The chemical problem here is how to cover a strip of exposed, greasy β-strand side chains while also satisfying the backbone groups and charged residues around it. The target is a WYL domain-containing protein from Paenibacillaceae, and the binder is an antibody Fv.

Target: MPDKYIGQVIQIIYQDAKGIITKRIIRVWKIVDGKAIAYDFDKKARRPFRVDRILAVRPVGNPYAS

Starting Fv: VH: QVQLQESGPGLVKPSETLSLTCTVSGGSISSSSYAWGWIRQPPGKGLEWIGSIYSGRSTFYNPSLKSRVTISVDTSKNQFSLKMNSMTAADTAVYYCARLSKSYDYSSGFQTGRYFDYWGQGTLVTVSS VL: QSALTQPPSVSGAPGQRVAISCTGSSANIGGGQSVHWYQQLPRTAPKLLIYGNSNRPSGVPDRFSGSQSGTSASLVITGLQPEDEADYFCQSLEFDSIYQVFGTGTKVTVL

The two are predicted to dock like this:
Amino acid sequence: MPDKYIGQVIQIIYQDAKGIITKRIIRVWKIVDGKAIAYDFDKKARRPFRVDRILAVRPVGNPYAS
Amino acid sequence: QVQLQESGPGLVKPSETLSLTCTVSGGSISSSSYAWGWIRQPPGKGLEWIGSIYSGRSTFYNPSLKSRVTISVDTSKNQFSLKMNSMTAADTAVYYCARLSKSYDYSSGFQTGRYFDYWGQGTLVTVSS
Amino acid sequence: QSALTQPPSVSGAPGQRVAISCTGSSANIGGGQSVHWYQQLPRTAPKLLIYGNSNRPSGVPDRFSGSQSGTSASLVITGLQPEDEADYFCQSLEFDSIYQVFGTGTKVTVL
């Protein structure tokens, strides 16, 4: 099921290792070993995101573009 | 079994600061699995989320209350607290503390928010001269 | 800051079926955020009834069921009992603000 997000630009709520919760806009490249490898649009870099720390997901622009 | 209990004054004067404490028993407030929240309910009305604090001490607040609310944790006492400045009559309500647990979407495996699985009994706070 | 919309009241006779709607938007339920339900008996704290759209915690009778579709969710009570007379609230995550949002509440009356 995480494969349905590969290539899509999504919004996530992410909890980092320190427990800080932020909203990120990312494009998932692949999901490997419990991590989503994705481009982080805020950091302008490819970064790993632990899947168990992705608290919620929403497609970018879909609800508001239509 | 986790239990939560609110404590604090039942009467607060206008413009003063409300200070409430929630004591958690049967579980650790330091657990990264849970967050801790405050909710209020004016008499005869609905539930309003005030804010939540996470194990890493990140806090999130209702935007309409954010300027005057602080939530904090005392891990040595297994407690979390609410401080709300500049109280008015409109702030009269029953105040609840509650634990937030993670929700999952089974089809994707992603977490989809949190829900309040254990609640305190509530404490009425009246703002009056 | 927006609330999820619920009907103010619903009623049914003992043994009948009632349904409570919870209407949100693409910013919460329609954005894939789960819906949770709470029962509040008179003069008591809310108690978790349904979580993650359709899961019942231990001790909640199977006559309570939840579902979600689109921007809305529904709580169904079958075999309505007098003790089901209470207020019911839905709750979800408001995605953009990362804060919790409750529904407006529904009073269930058993006739």

All structures and outcomes here are computed predictions, so real binding may differ. Numbering is sequential along each chain, without an antibody scheme. Each trial edits the best design so far, the incumbent.

### Trial 1: Arg114Phe

Heavy-chain Arg114, in CDR-H3, has no lasting contact with the target. Once Arg114Phe is in place, the binder is predicted to hold on more tightly, and this becomes the incumbent. The ring rests against target Leu55, probably burying exposed hydrocarbon. CDR-H2 also picks up contacts with target Gln15, Lys18 and Ile21.

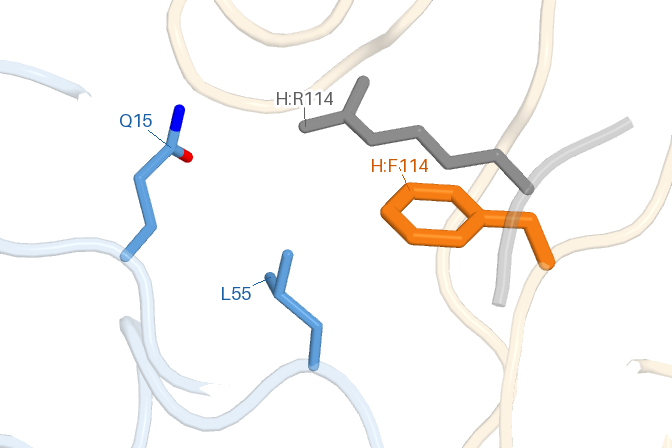
Heavy-chain Arg114Phe, with the old side chain gray, the new one orange, and target Gln15 and Leu55 blue. The close-ups each come from a single predicted structure, whose polar contacts are dashed; the description keeps to bonds found in a majority of the models.

### Trial 2: Phe110Tyr + Ser26Arg

Heavy-chain Phe110 sits among target Tyr5, Ile31, Val51, Ile54 and Val57, while light-chain Ser26 touches target Ser66. In a word, the prediction is worse. Tyr110 trades target Ile31, Val51 and Ile54 for Met1 and Ile10, and Arg26 finds no stable partner. A hydroxyl may be unwelcome in that hydrophobic cluster, though either edit could be responsible.

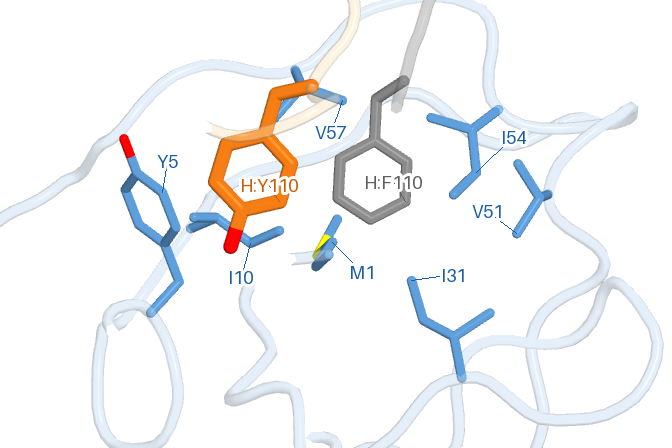
Heavy-chain Phe110Tyr among target Tyr5, Ile31, Val51, Ile54 and Val57.

### Trial 3: Phe60Tyr

Heavy-chain Phe60, in CDR-H2, lies against target Ile21. When it comes to Phe60Tyr, modelled binding stays about where it was, so the incumbent stands. Either ring covers Ile21, and new hydrogen bonds from CDR-H3 to target Asp3 and Leu55 bring no evident benefit.

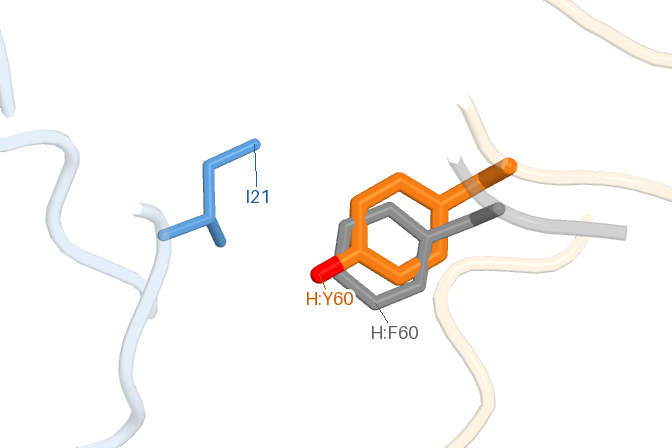
Heavy-chain Phe60Tyr beside target Ile21.

### Trial 4: Phe95Met

Light-chain Phe95, in CDR-L3, contacts target Gln11, Ile12, Ile13, Lys23, Ala56, Val57 and Arg58. The computed verdict on Phe95Met: a loss. Methionine adds a backbone hydrogen bond with target Gln11 but drops Ile12 and Lys23, and some CDR-H3 contacts go too. A flexible chain probably fills this spot less well than a flat ring.

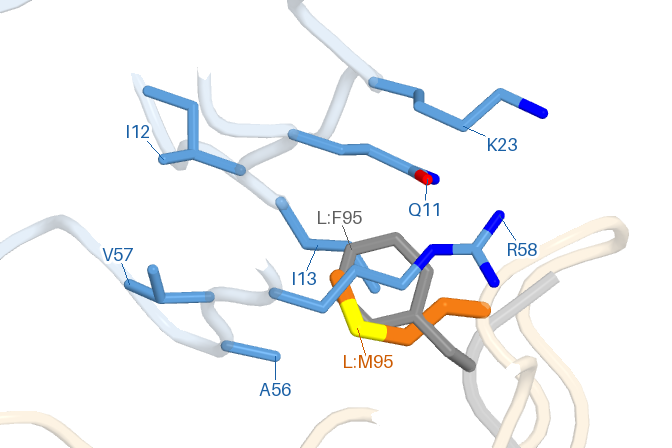
Light-chain Phe95Met with target Gln11, Ile12, Ile13 and Lys23.

### Trial 5: Ser26Asp + Ala27Ile

In light-chain CDR-L1, Ser26 touches target Ser66 and Ala27 grazes target Arg58. If the binder takes on both edits, its engagement is expected to be badly impaired. The Ser66 contact disappears, and both new residues merely brush Arg58, with no salt bridge. These small changes don't explain so large a drop.

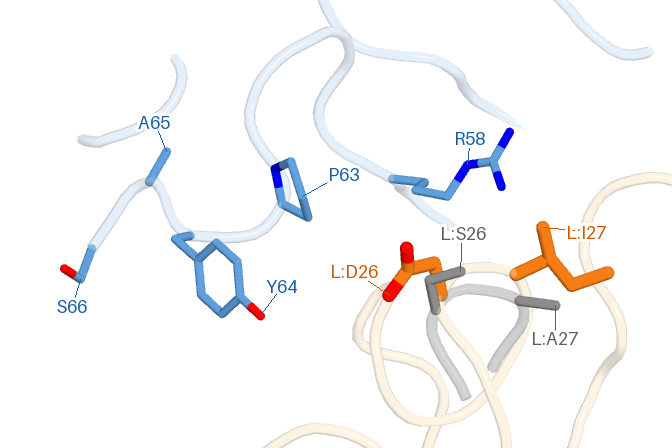
Light-chain Ser26Asp + Ala27Ile near target Arg58 and Ser66.

### Trial 6: Gln111Val + Ile98Tyr

Heavy-chain Gln111 lies against target Ile54 and Leu55, and light-chain Ile98 against target Ile13. Here's the deal with this variant: it is predicted to bind worse. Val111 keeps Leu55, loses Ile54 and pairs with the backbone of target Val57, while Tyr98 also reaches Leu55. Heavy-chain Gly113 loses its backbone bond to Leu55, which may offset the additions.

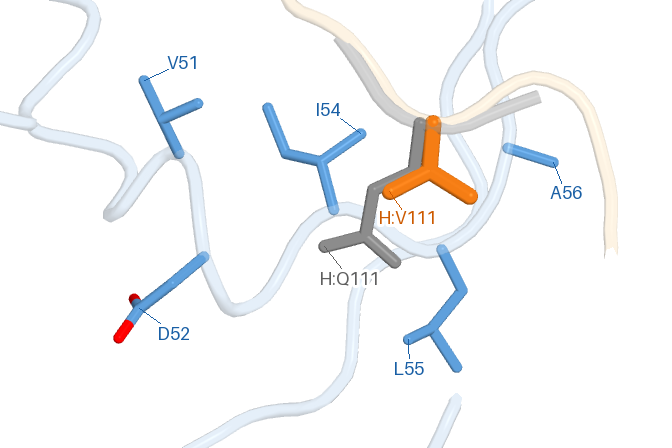
Heavy-chain Gln111Val beside target Ile54 and Leu55.

### Trial 7: Phe95Trp

Light-chain Phe95 spans the target strands carrying Ile13 and Val57. Once tryptophan replaces it, the modelled grip is far looser. Trp95 keeps most of the packing and hydrogen-bonds to target Gln11, so the contacts alone don't explain this. My guess is that the larger ring fits poorly.

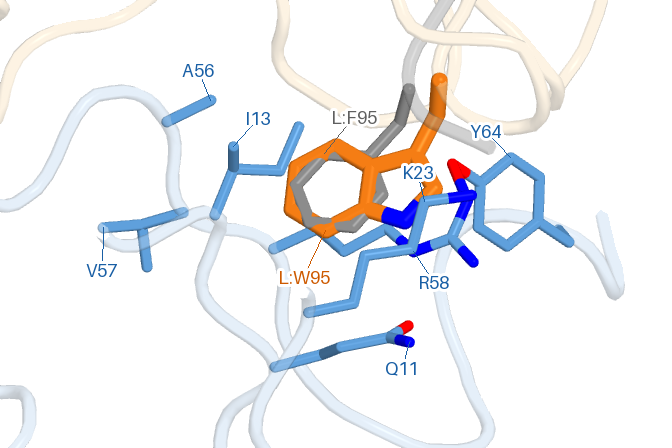
Light-chain Phe95Trp with target Gln11, Ile13, Val57 and Arg58.

### Trial 8: Phe95Leu + Ile98Thr

Light-chain Phe95 and Ile98 both lean on target Ile13. If I had to sum up the prediction for this pair, it'd be much worse. No reliable binding arrangement emerges, so there are no new contacts to read. Shrinking two neighbouring hydrophobic side chains plausibly removes too much packing.

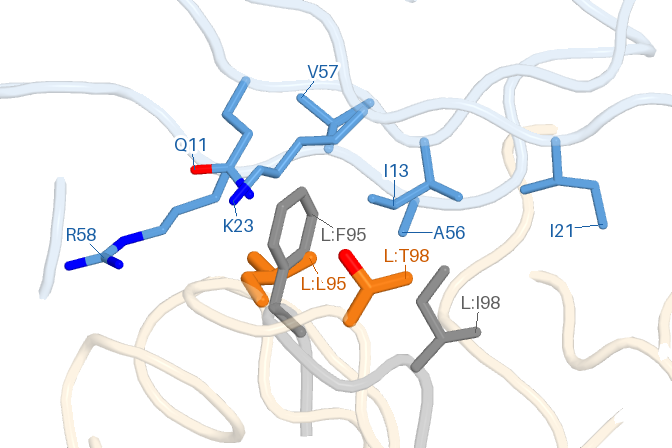
Light-chain Phe95Leu + Ile98Thr with target Ile13, Ile21 and Lys23.

### Trial 9: Gly31Glu + Phe95Ser

Light-chain Gly31 skims target Val57, Arg58 and Pro59, next to the patch under light-chain Phe95. With Gly31Glu + Phe95Ser, computed binding gets far worse, and the Fv's placement becomes uncertain. Serine offers little to replace the ring, and glutamate may crowd a spot where glycine fits.

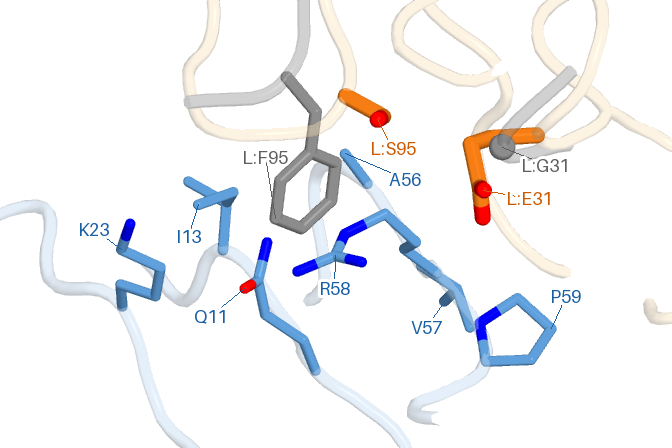
Light-chain Gly31Glu + Phe95Ser with target Ile13, Val57, Arg58 and Pro59.

### Trial 10: Arg57Phe + Phe95Asp

Heavy-chain Arg57 hydrogen-bonds to the backbone of target Lys18 and touches Gly19, while light-chain Phe95 covers its two-strand patch. Predicted verdict: a large loss. The complex has no trustworthy geometry. Burying a carboxylate against hydrophobic side chains is probably costly, although the heavy-chain edit may contribute.

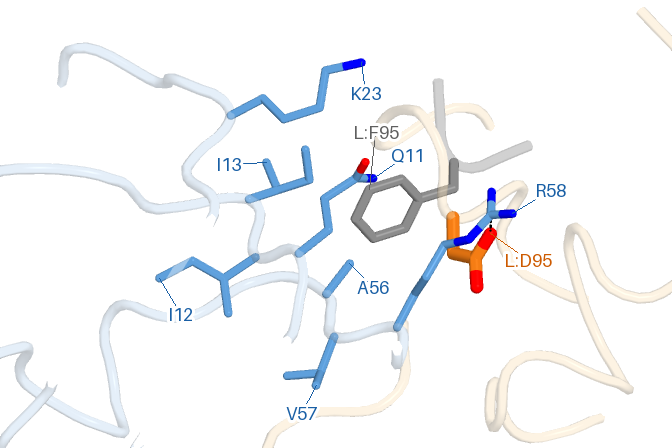
Light-chain Phe95Asp with target Ile12, Ile13, Ala56 and Val57.

### Trial 11: Tyr54Phe + Ile98Val

Heavy-chain Tyr54 makes a backbone hydrogen bond with target Gln15 and touches Ile21, and light-chain Ile98 meets target Ile13. If the binder takes on these trims, its engagement is expected to suffer. Phe54 contacts target Leu55 instead, Val98 hardly reaches Ile13, and CDR-H2 loses its bonds to target Gln15 and Lys18. Either trim could plausibly loosen the fit.

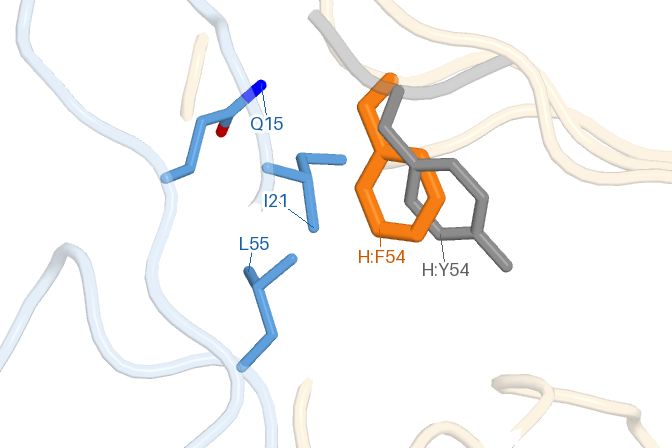
Heavy-chain Tyr54Phe with target Gln15, Ile21 and Leu55.

### Trial 12: Phe95Asp + Asp96Gln

Light-chain Phe95 has target Lys23 and Arg58 among its neighbours, and light-chain Asp96 forms salt bridges with both. The deal here is that predicted binding is far worse, with no dependable docking. Moving the negative charge over by one position apparently cannot make up for losing both the ring and the original carboxylate.

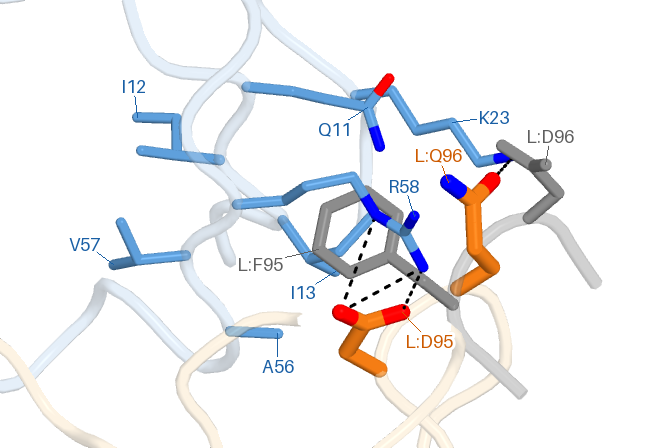
Light-chain Phe95Asp + Asp96Gln with target Ile13, Lys23 and Arg58.

### Trial 13: Gly109Ser + Gln111Ser

In heavy-chain CDR-H3, Gly109 grazes target Pro2 and Val51, and Gln111 rests on target Ile54 and Leu55. Once both serines are in, predicted binding is tighter, making this the incumbent. Ser109 hydrogen-bonds to target Asp3, and Ser111 to the backbones of target Leu55 and Val57. Heavy-chain Ser107 and Ser108 gain bonds to target Lys4 and Asp3, though heavy-chain Gly113 loses its bond to Leu55. The richer network probably helps, but neither edit is isolated.

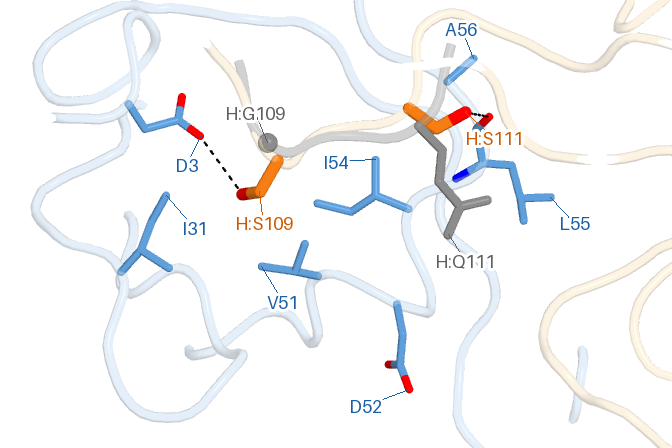
Heavy-chain Gly109Ser + Gln111Ser with target Asp3, Ile54 and Leu55.

### Trial 14: Phe60Tyr + Ser109Gly

Heavy-chain Phe60 touches target Ile21, and heavy-chain Ser109 bonds to target Asp3. In a word, the prediction is better, and both edits join the incumbent. Tyr60 keeps Ile21. The restored Gly109 gives up the Asp3 bonds, while heavy-chain Ser107 pairs with that residue's backbone. Since Phe60Tyr alone is neutral in trial 3, glycine may be easing the loop's shape, but the background differs, so credit is uncertain.

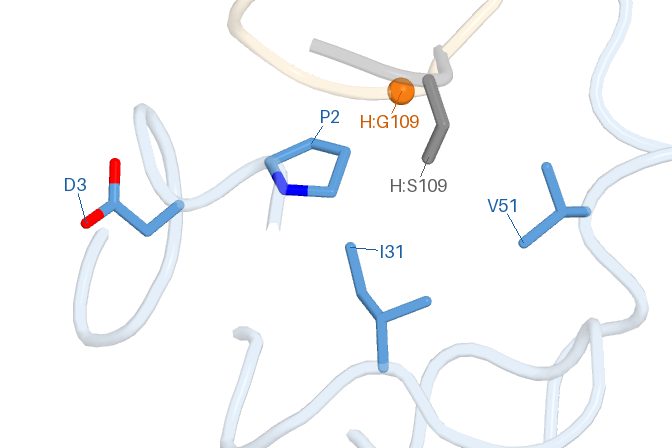
Heavy-chain Ser109Gly with target Pro2, Asp3 and Val51.

### Trial 15: Ser58Pro + Ser107Thr

Heavy-chain Ser58 bonds to the backbone of target Gly19 and touches Ile21, while heavy-chain Ser107 pairs with the backbones of target Asp3 and Lys4. When it comes to this pair, modelled binding gets worse. Thr107 preserves its contacts, but Pro58 only rests against Gly19, and heavy-chain Ser55 loses its bond to target Gln15. That points tentatively to proline disturbing CDR-H2.

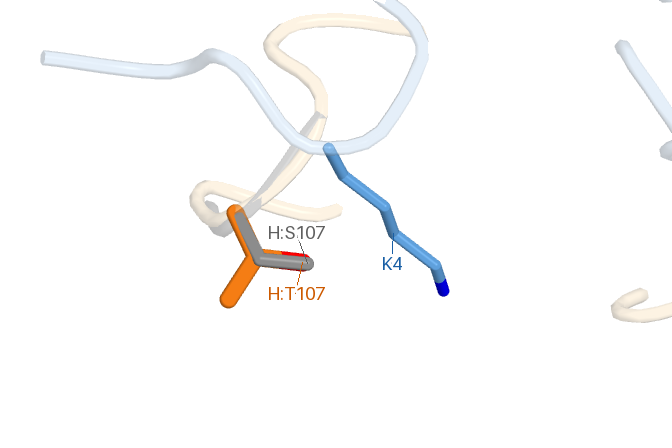
Heavy-chain Ser107Thr beside target Lys4.

### Trial 16: Arg57Gly + Ser111Val

Heavy-chain Arg57 bonds to the target backbone at Lys18, and heavy-chain Ser111 does so at Leu55 and Val57. Computed verdict: a large loss. Gly57 falls out of contact, and CDR-H2's bonds to target Gln15 rearrange. Val111 keeps the Val57 bond and touches target Ile54 and Leu55, but loses the Leu55 hydrogen bond. Extra packing seemingly cannot repay the missing polar contacts.

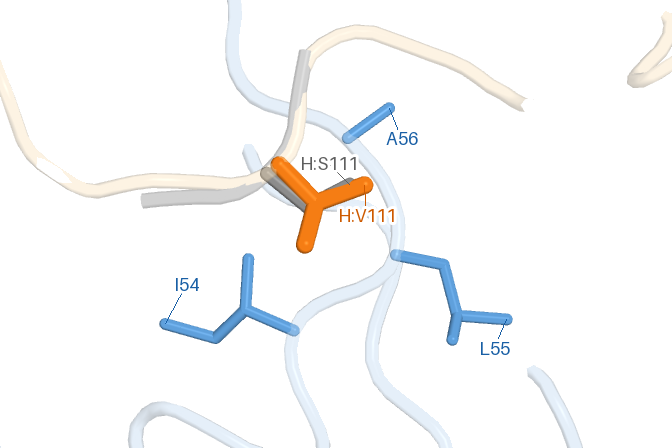
Heavy-chain Ser111Val with target Ile54, Leu55 and Ala56.

### Trial 17: Gly31Leu + Phe95Asn

Light-chain Gly31 brushes target Arg58 and Pro59, and light-chain Phe95 covers target Gln11 to Ile13 and Ala56 to Arg58. If the binder takes on both edits, its engagement is expected to be severely impaired. No convincing complex results, plausibly because a small amide cannot stand in for the ring, and leucine may add crowding.

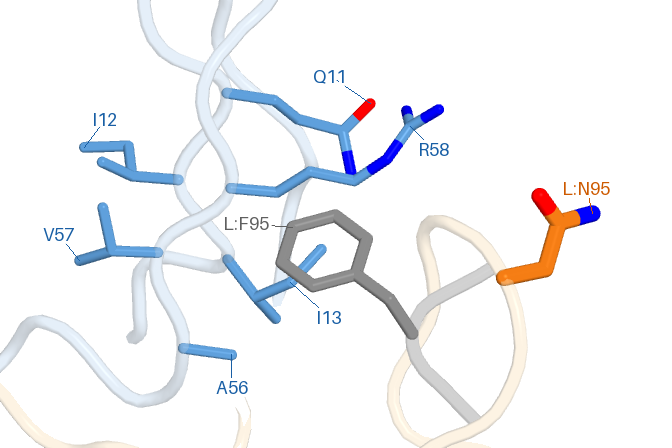
Light-chain Phe95Asn with target Gln11, Ile13, Val57 and Arg58.

### What this target wants

The best design comes from trial 14. It carries heavy-chain Phe60Tyr + Gln111Ser + Arg114Phe and is predicted to bind far better than the start.

Final Fv: VH: QVQLQESGPGLVKPSETLSLTCTVSGGSISSSSYAWGWIRQPPGKGLEWIGSIYSGRSTYYNPSLKSRVTISVDTSKNQFSLKMNSMTAADTAVYYCARLSKSYDYSSGFSTGFYFDYWGQGTLVTVSS VL: QSALTQPPSVSGAPGQRVAISCTGSSANIGGGQSVHWYQQLPRTAPKLLIYGNSNRPSGVPDRFSGSQSGTSASLVITGLQPEDEADYFCQSLEFDSIYQVFGTGTKVTVL

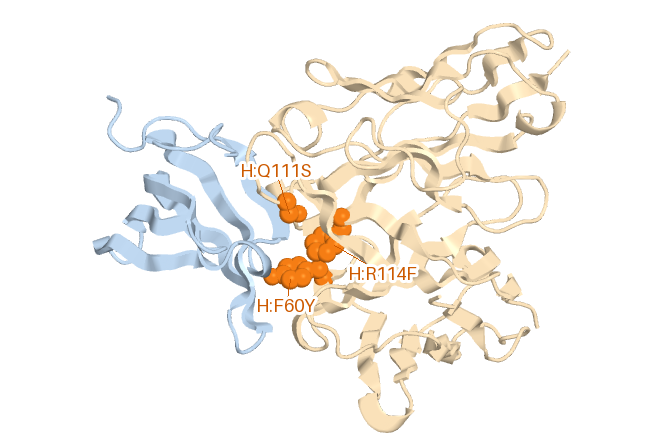
The final complex, with the target pale blue, the binder pale orange and the changed side chains as orange spheres.

The predictions favor two phenylalanine anchors: light-chain Phe95 across the target's Ile13 and Val57 strands, and heavy-chain Phe110 in the cluster around target Val51 and Ile54. A third ring, heavy-chain Phe114 on target Leu55, is the only gain traced to a single edit. Heavy-chain position 60 accepts Phe or Tyr against target Ile21, and light-chain Ile98 supplies aliphatic cover for target Ile13.

Around that core, the favored designs make polar contacts. Heavy-chain Ser111, Ser107, Arg57 and Ser58 bond to the target backbone, heavy-chain Tyr54 and Ser55 hold target Gln15, and light-chain Asp96 pairs with target Arg58.

Above all, the predictions argue against replacing light-chain Phe95, even with another large hydrophobic residue. More tentatively, since these edits come in pairs, they disfavor a hydroxyl on heavy-chain Phe110, valine at heavy-chain position 111, bulkier or charged residues in CDR-L1, and edits that break CDR-H2's hydrogen bonds.